# Designing a two-helix minibinder against an N-acetyltransferase domain

The target was an N-acetyltransferase domain-containing protein from Pseudomonadota, a family that moves acetyl groups from acetyl-CoA onto other molecules. The binder was a 70-residue minibinder. The structures and outcomes described here were all computed, and none was measured in a laboratory.

Target sequence: MSEITIRPIVADDLAGILAVQQACYGEGFLEPGDALASRWARSPAVCLVALHGADVVGYLLSHAWHAWTPPKLHVPLPAPDAADVLWFVHDMAIAPAGRGQRLGEQLYATASASAHAQGLRQSRLVAVQGADVFWRRLGYQPADVDGAALAALRAVYGEDAELMERALP

Starting design: MRFRSRSRSERRRYLEEILRWLQETYAILLKRLVELYSQGDDSNAPAIEAVQARMRRIRAAMREVRRELR

A model of the two together, with the target as the first chain:
């Protein structure tokens, strides 16, 4: 029986990560491989894969960040900034084959422990496609943003997008 | 009980930041659109439509923010 493994991303995982992205998102959310790779190259301790046997079935991409606005989509992250004191969860996806095994919670637990060890104490993310239910279970709440900010976020991420935040214990 | 408030200058700065973010995102999507067209691959049609739809929504959002900045 194959076991679940959660570990930092390595270069050979890219094809599996792209396949999970394809299985989980519509065309407008698909990012180029180099944009994705820049995230784990910059932030290896908080970018993880979940494997079932040899198959990538989930991933989490995250990094330190400095702004209420999310990083730009589709392009590599900029260089680290001294003001980067916020843990931004860029993306977490679980392929259908990996669902039902609490892999999202396992990926999150590992990544959040690493972020906390780096001194990060606040977190933000953009929830899309109804994912806000999952993030609420993990202690996230909608961020207190005004209508203009929310409308802008939704113009970029889709009508159901929510900016969510929490403190890290 | 806390209630959120902003001064006029804080709100203006906030709206300017949003506008800049929208403008930068639009520019990135335009480059992506050019790339998709230059590949000449008919299978790109859904991606092209998705990018164009997002660009239209962003343009509408920029108009709204500019209206509030006047």
């Amino acid at each position: 029986m194959s076991e679940i493994t959660i570990r930092p991303i390595v270069a050979d995982d890219l094809a599996g990560i792209l396949a999970v992205q394809q299985a989980c998102y519509g065309e407008g959310f698909l990012e180029p491989g180099d944009a994705l790779a820049s995230r784990w190259a910059r932030s290896p301790a908080v970018c993880l894969v979940a494997l079932h046997g040899a198959d990538v079935v989930g991933y989490l991409l995250s990094h330190a960040w400095h702004a209420w606005t999310p990083p730009k989509l589709h392009v590599p992250l900029p260089a680290p900034d001294a003001a980067d004191v916020l843990w931004f969860v860029h993306d977490m996806a679980i392929a259908p084959a990996g669902r039902g095994q609490r892999l999202g919670e396992q990926l999150y637990a590992t990544a959040s422990a690493s972020a906390h060890a780096q001194g990060l104490r606040q977190s933000r993310l953009v929830a899309v496609q109804g994912a806000d239910v999952f993030w609420r279970r993990l202690g996230y709440q909608p961020a207190d943003v005004d209508g203009a900010a929310l409308a802008a976020l939704r113009a970029v991420y889709g009508e159901d997008a929510e900016l969510m935040e929490r403190a890290l214990p | 009980m806390r209630f959120r408030s902003r001064s006029r200058s804080e709100r203006r700065r906030y709206l300017e930041e949003i506008l800049r973010w929208l403008q930068e995102t639009y520019a990135i999507l335009l480059k992506r659109l050019v790339e998709l067209y230059s590949q000449g691959d008919d299978s790109n049609a859904p991606a092209i439509e998705a990018v164009q739809a997002r660009m239209r929504r962003i343009r509408a959002a920029m108009r709204e923010v500019r209206r509030e900045l006047r």

## The site and the starting interface

The target's site mixed several kinds of surface. Its acidic residues were E27, D144 and D146, and K72 supplied a positive charge. W68, H74 and Y157 offered rings, while A148, A149, A152, A155 and V156 formed a small-residue, greasy stretch of helix.

Helix 1 of the binder carried most of the modelled interface. Its R11 formed a salt bridge with the target's D146, Y14 lay against W68, D146 and A149, and E17 hydrogen-bonded to W68. I18 covered W68, A148 and A149. W21 had the widest reach, touching T69, P70, A152, L153, V156 and Y157 and hydrogen-bonding to the backbone of P70. Further along, L22 met A152, E24 paired with K72, T25 met V156, and I28 sat on K72 and V75. From helix 2, R54 and R57 hydrogen-bonded to target backbone, and I58 met A155 and V156.

Each design below carried two mutations and was compared with the incumbent, the best design up to that point.

## E to Q at position 17, I to R at position 28

This design changed two helix 1 residues, E17 and I28. It was predicted to bind much worse, so the starting design remained the incumbent. E17 had hydrogen-bonded to the target's W68, and I28 had rested on K72 and V75. The model gave no reliable placement for Q17 or R28, so their new contacts are unknown. One likely problem was R28, which would have brought positive charge to a spot beside the target's own K72.

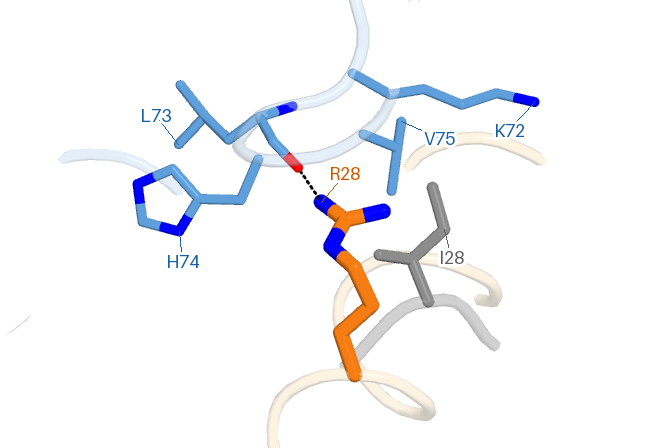
I to R at position 28 near the target's K72, L73, H74 and V75, with the old side chain gray, the new one orange and the target's residues blue. These views use one predicted model apiece and draw its polar contacts as dashes; the text follows the consensus of the predictions, so the two can differ.

## R to W at position 4, W to R at position 21

Here a tryptophan entered the binder's N-terminal loop and another left helix 1. The pair was expected to hurt binding badly, and the incumbent stood. R4 had made no steady contact with the target, whereas W21 had covered six target residues and hydrogen-bonded to the backbone of P70. Neither new side chain was placed with confidence. Losing the broad aromatic surface at position 21 probably mattered, though the two mutations were not separated.

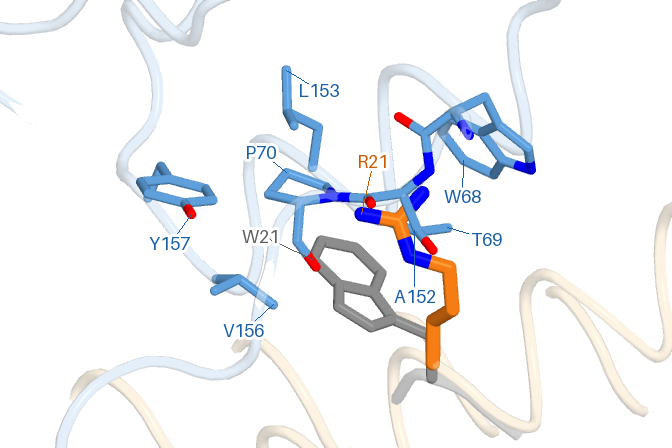
W to R at position 21, laid onto the earlier design's pose, with the target's W68, T69, P70, A152, L153, V156 and Y157.

## L to Q at position 22, A to V at position 47

These mutations fell on helix 1 and helix 2 respectively. By the model, the design was less likely to bind, and it was not carried forward. Q22 still touched the target's A152, as L22 had, and V47 made firmer contact with E27 than A47 did. Contact alone therefore did not explain the result. A plausible reason is that polar glutamine suited the small, greasy A152 less well than leucine.

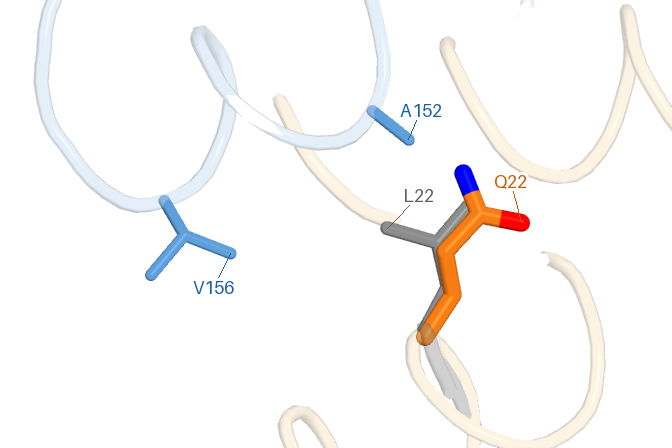
L to Q at position 22 beside the target's A152 and V156.

## T to V at position 25, A to Y at position 47

Predicted binding was reduced when these two mutations were made together, and the incumbent was kept. V25 held the contact with the target's V156 that T25 had made. Y47 leaned on E27, which A47 had only grazed. The listed contacts thus looked no poorer than before and do not explain the loss. It may be that an uncharged ring gained little from sitting beside an acidic residue.

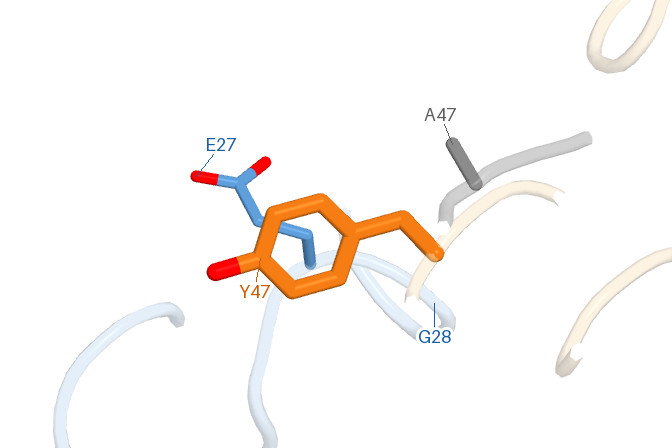
A to Y at position 47 near the target's E27 and G28.

## Y to F at position 14, L to E at position 22

Both mutations were on helix 1: one removed a hydroxyl group, the other introduced a negative charge. The combination was predicted to be harmful, and the incumbent did not change. Y14 had touched the target's W68, D146 and A149, but F14 held no steady contact. E22 still met A152. Elsewhere, E17 lost its hydrogen bond to W68 and W21 lost its contact with A152. Phenylalanine's lack of a polar group may have suited the surroundings of D146 poorly, but E22 could also have contributed.

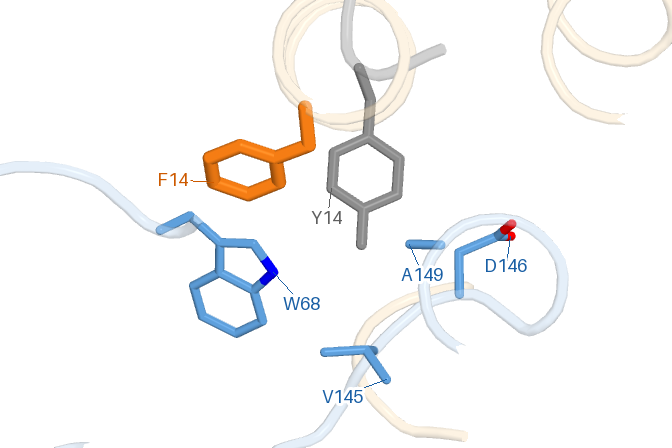
Y to F at position 14 with the target's W68, V145, D146 and A149.

## E to N at position 17, R to Y at position 54

This design altered E17 on helix 1 and R54 on helix 2. It was much less likely to bind, by the model, and was set aside. E17 had hydrogen-bonded to the target's W68. R54 had hydrogen-bonded to the backbone of G28 and V156 and also lain against V156. No trustworthy position emerged for N17 or Y54. Asparagine is shorter than glutamate and uncharged, so it may have been unable to replace the W68 interaction.

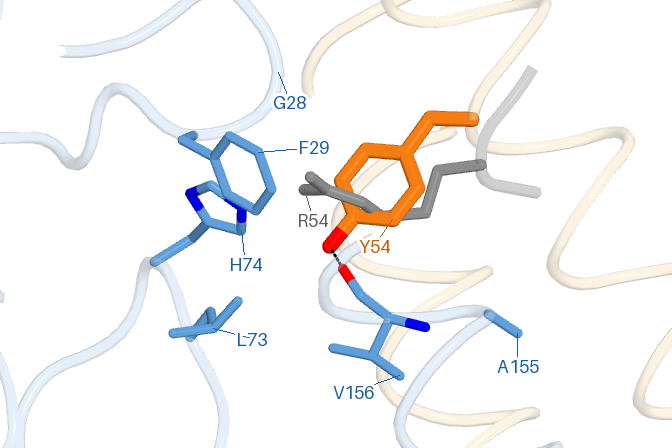
R to Y at position 54, in the design that also carried N17, with the target's G28, F29, L73, H74, A155 and V156.

## I to V at position 28, R to Y at position 54

Tyrosine appeared again at position 54, this time with a smaller greasy residue at position 28. Predicted binding fell sharply, and the incumbent stayed in place. V28 touched the target's H74 instead of K72 and V75. Y54 met F29 and V156 but made neither of R54's backbone hydrogen bonds. E17 also lost its bond to W68, and W21 lost its contact with T69 and its bond to P70. The smaller valine probably covered less surface than isoleucine, while the wider losses suggest that the whole interface was disturbed.

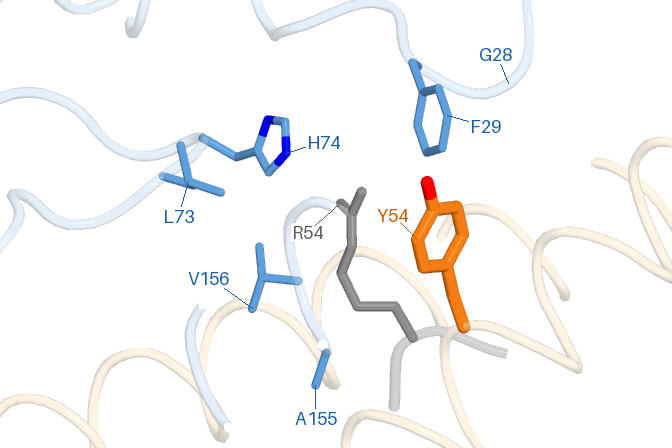
R to Y at position 54, in the design that also carried V28, with the target's G28, F29, L73, H74, A155 and V156.

## R to Y at position 4, W to S at position 21

The loop gained an aromatic residue while helix 1 exchanged its tryptophan for a small polar one. A large drop in binding was predicted, so nothing was carried forward. R4 had no steady contact to lose, but W21 had its broad set around the target's P70, L153 and V156. The model could not settle either replacement. Serine is far too small to cover the same area, which is the likeliest reason for the drop.

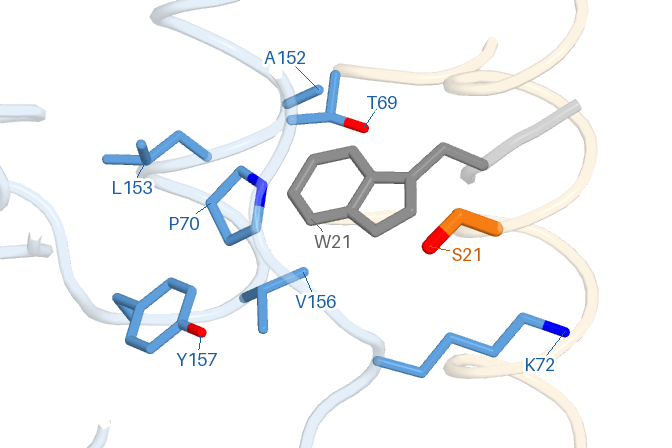
W to S at position 21 near the target's T69, P70, K72, A152, L153, V156 and Y157.

## Y to H at position 14, A to R at position 47

This design placed a histidine on helix 1 and an arginine on helix 2. It was predicted to bind better and became the new incumbent, with H14 and R47 carried forward. H14 kept the contact with the target's W68 and hydrogen-bonded to D146, though it gave up A149. R47 formed a salt bridge with E27, where A47 had scarcely made contact. Both mutations put a polar or charged group beside an acidic target residue, which plausibly helped, but their shares cannot be told apart.

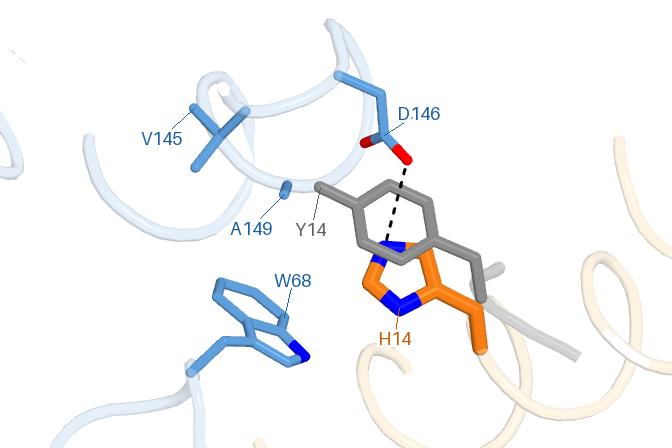
Y to H at position 14 with the target's W68, V145, D146 and A149.

## W to Y at position 21, T to S at position 25

Two neighbouring helix 1 positions received smaller side chains. The pair was predicted to be helpful and was adopted into the incumbent. Y21 kept the target's T69, P70, L153 and V156 and added K72, but lost A152, Y157 and the bond to P70's backbone. S25 only brushed K72 and V156. Elsewhere, the backbone of F3 hydrogen-bonded to D144, F3 also reached D146, and E17 gained contact with W68, while R4 let go of D144. Those gains may have outweighed the losses, but the contacts do not settle the matter.

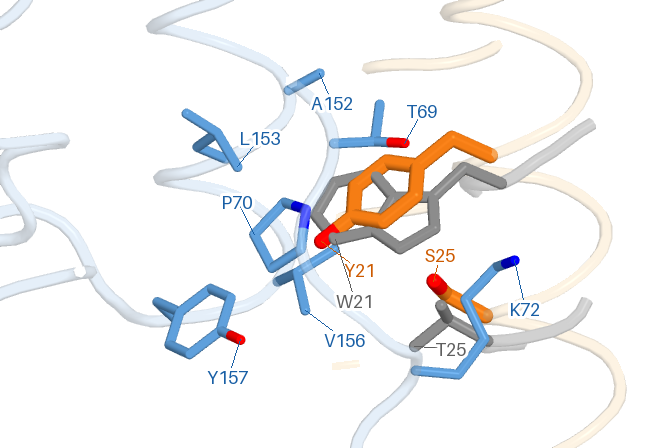
W to Y at position 21 and T to S at position 25 near the target's T69, P70, K72, A152, L153, V156 and Y157.

## F to R at position 3, R to L at position 54

The next design exchanged an aromatic loop residue for a charged one and a charged helix 2 residue for a greasy one. It was expected to bind far worse, and the incumbent remained. F3 had touched the target's D144 and D146 and bonded to D144 through its backbone. R54 had by now added a hydrogen bond to H74 to those with the backbone of G28 and V156. Neither R3 nor L54 was placed reliably. Leucine cannot make the hydrogen bonds that R54's side chain made, a possible part of the cost.

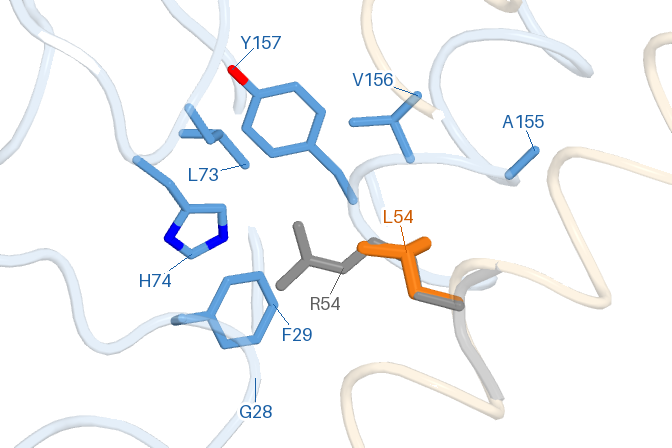
R to L at position 54, laid onto the earlier design's pose, with the target's G28, F29, L73, H74, A155, V156 and Y157.

## Y to F at position 21, E to V at position 24

This pair removed a hydroxyl group and a negative charge from helix 1. Binding was predicted to be much reduced, and the design was dropped. Y21 had covered the target's T69, P70, K72, L153 and V156, and E24 had formed a salt bridge with K72. The new side chains had no dependable placement. Valine cannot form a salt bridge, so losing E24 probably hurt. How well F21 would have fared alone remained open.

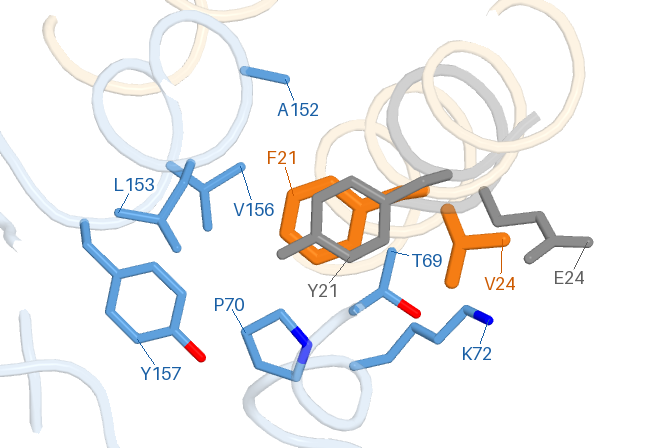
Y to F at position 21 and E to V at position 24 near the target's T69, P70, K72, A152, L153, V156 and Y157.

## S to G at position 25, I to L at position 58

Here a small residue on helix 1 became smaller still, and a greasy residue on helix 2 changed shape. The model judged the pair strongly harmful, so S25 and I58 were retained. G25 had no steady contact, though S25 had only grazed the target's K72 and V156. L58 kept I58's contacts with A155 and V156. Away from the mutations, F3 lost its backbone bond to D144 and its contact with D146, and Y21 lost L153. Glycine tends to loosen helices, which could account for such distant effects.

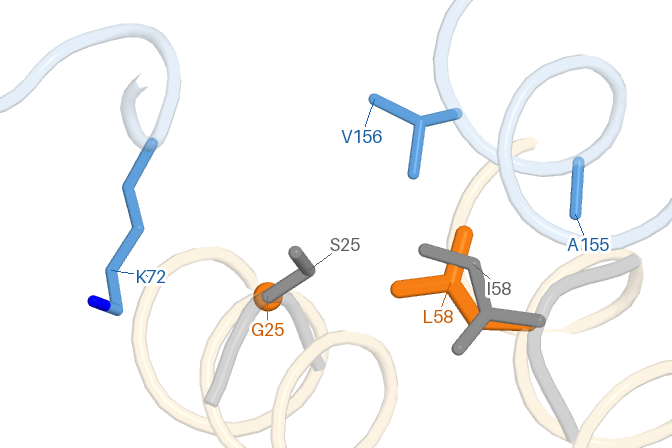
S to G at position 25 and I to L at position 58 near the target's K72, A155 and V156.

## E to Q at position 17, L to M at position 22

Glutamine returned at position 17, now beside a methionine at position 22. Predicted binding was again far lower than the incumbent's, which stayed as it was. E17 had both touched and hydrogen-bonded to the target's W68, and Q17 did neither steadily. M22 still met A152. F3 lost the same D144 and D146 interactions as in the previous design, and Y21 again lost L153. Replacing glutamate's charge with a neutral group may have weakened its hold on W68.

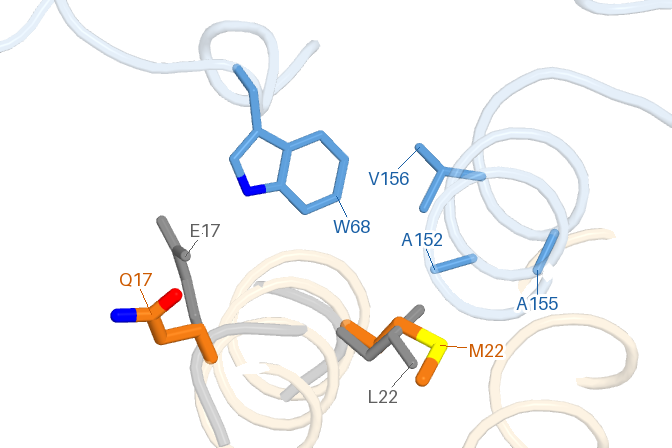
E to Q at position 17 and L to M at position 22 with the target's W68, A152, A155 and V156.

## R to F at position 11, S to R at position 25

One arginine left helix 1 and another arrived further along it. The design was much less likely to bind, by the model, and was not kept. R11 had formed a salt bridge with the target's D146, while S25 had lightly touched K72 and V156. Neither new residue was confidently placed. Phenylalanine carries no charge to pair with D146, and that is a probable cause, although R25 also put positive charge near K72.

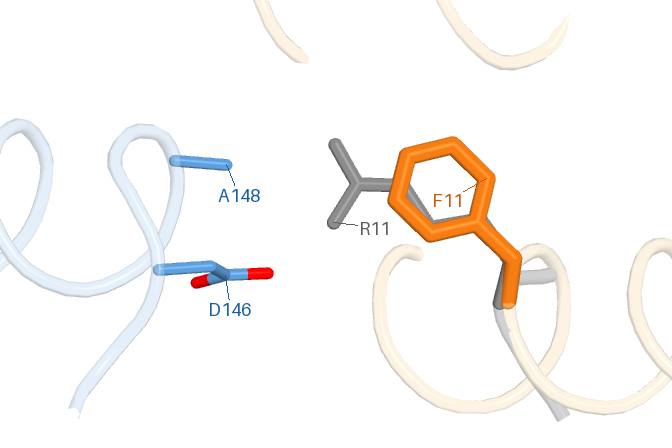
R to F at position 11, laid onto the earlier design's pose, with the target's D146 and A148.

## V to L at position 51, R to M at position 54

Both mutations were on helix 2, where a greasy residue grew larger and an arginine gave way to methionine. The design was more likely to bind, by the model, and became the incumbent with both mutations. L51 lightly touched the target's G28 and H74. M54 met G28 but gave up R54's hydrogen bonds to H74 and to the backbone of G28 and V156. Meanwhile I28 and L29 gained contact with H74, and P46 with E27. Added greasy contact may have repaid the lost hydrogen bonds, but L51 and M54 were not tested apart.

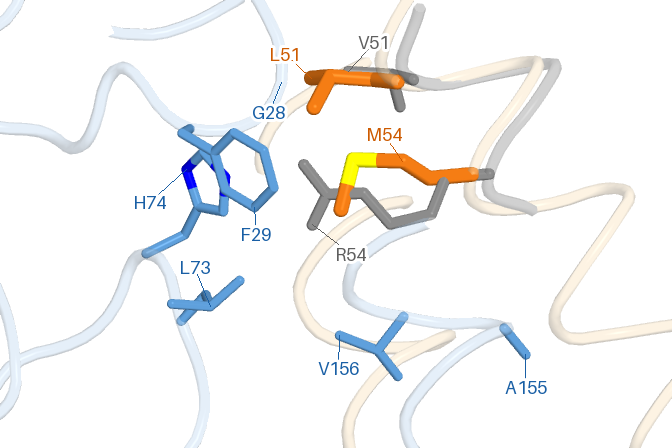
V to L at position 51 and R to M at position 54 with the target's G28, F29, L73, H74, A155 and V156.

## Y to Q at position 21, L to V at position 22

Two adjacent helix 1 residues changed, one losing its ring and the other some of its bulk. The result was predicted to be far worse, leaving the incumbent untouched. Y21 had spanned the target's T69, P70, K72, L153 and V156, and L22 had met A152. The model offered no firm position for Q21 or V22. The loss of an aromatic ring at position 21 is the likelier reason, though V22 may have added to it.

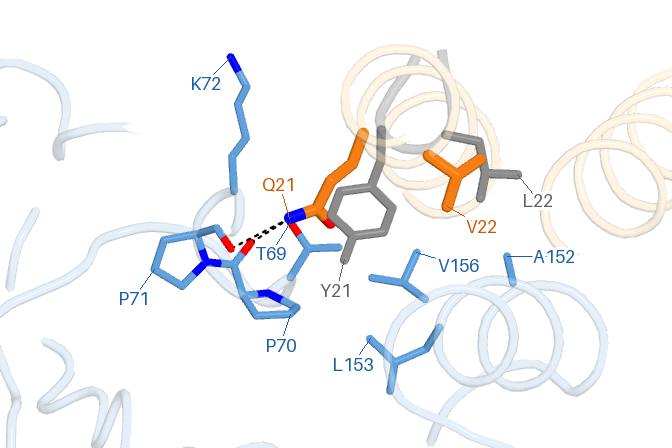
Y to Q at position 21 and L to V at position 22 near the target's T69, P70, P71, K72, A152, L153 and V156.

## R to S at position 2, Y to W at position 21

Tryptophan came back at position 21, together with a serine in the N-terminal loop. Predicted binding was essentially unchanged, and the incumbent was kept. W21 held all of Y21's contacts, added the target's A152 and Y157, and regained the hydrogen bond to P70's backbone. Against that, F3 lost D146, and S2 lost R2's faint touch on D144. These gains and losses may simply have cancelled out.

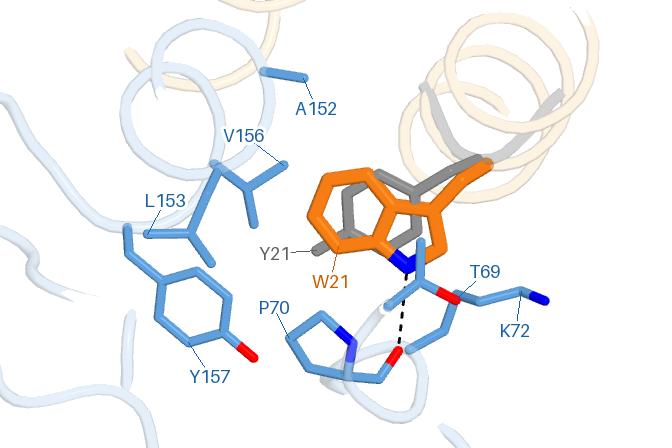
Y to W at position 21 near the target's T69, P70, K72, A152, L153, V156 and Y157.

## The final design

The best design overall was the incumbent that had gained L51 and M54. It differed from the start by H14, Y21, S25, R47, L51 and M54, and was predicted to bind far better.

Final design: MRFRSRSRSERRRHLEEILRYLQESYAILLKRLVELYSQGDDSNAPRIEALQAMMRRIRAAMREVRRELR

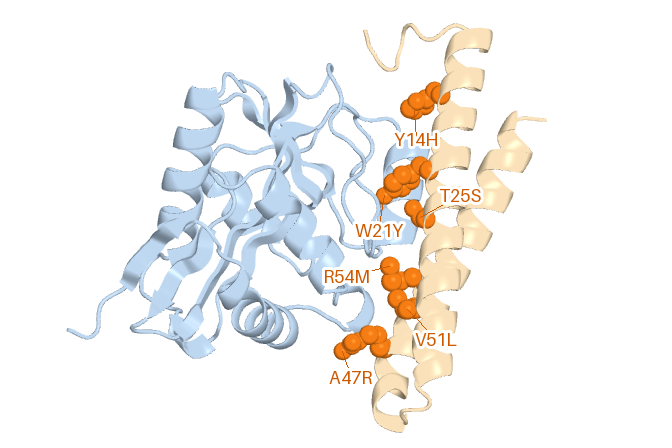
The whole final complex, with the target in pale blue, the binder in pale orange and the side chains that differ from the start shown as orange spheres.

## What this target wants from a binder

The predictions favor helix 1 as the main contact surface, with a broad aromatic residue at position 21. Tyrosine and tryptophan came out about level there, while arginine, serine and glutamine all appeared in designs that fell far behind. Phenylalanine was tried only alongside the loss of E24, so it remains unresolved.

Around the target's D146, they favor positive or hydrogen-bonding side chains: R6 and R11 formed salt bridges in the final model, and H14 a hydrogen bond. E17 is best kept for W68, since glutamine and asparagine both came with large losses, though always beside another mutation. E24 is the natural partner for K72, and extra positive charge nearby looks unwise.

Leucine at position 22 and isoleucine at position 28 suit the greasier parts of the site. Every replacement tried at either position sat in a losing pair, as did I58L on helix 2. Position 25 seems to prefer a small polar residue, serine or threonine, over valine, glycine or arginine.

On helix 2, arginine at position 47 is favored opposite the target's E27; valine and tyrosine touched the same residue in designs that did worse. Position 54 is subtler. Methionine succeeded alongside L51, but leucine and tyrosine appeared only in poor designs, so a greasy side chain is not enough in itself. R57, never varied, kept its hydrogen bonds to target backbone and is sensibly left alone.

The broadest caution is that mutations came in pairs. Most of these preferences are therefore inferences about combinations, and single mutations would be the clearest way to test them.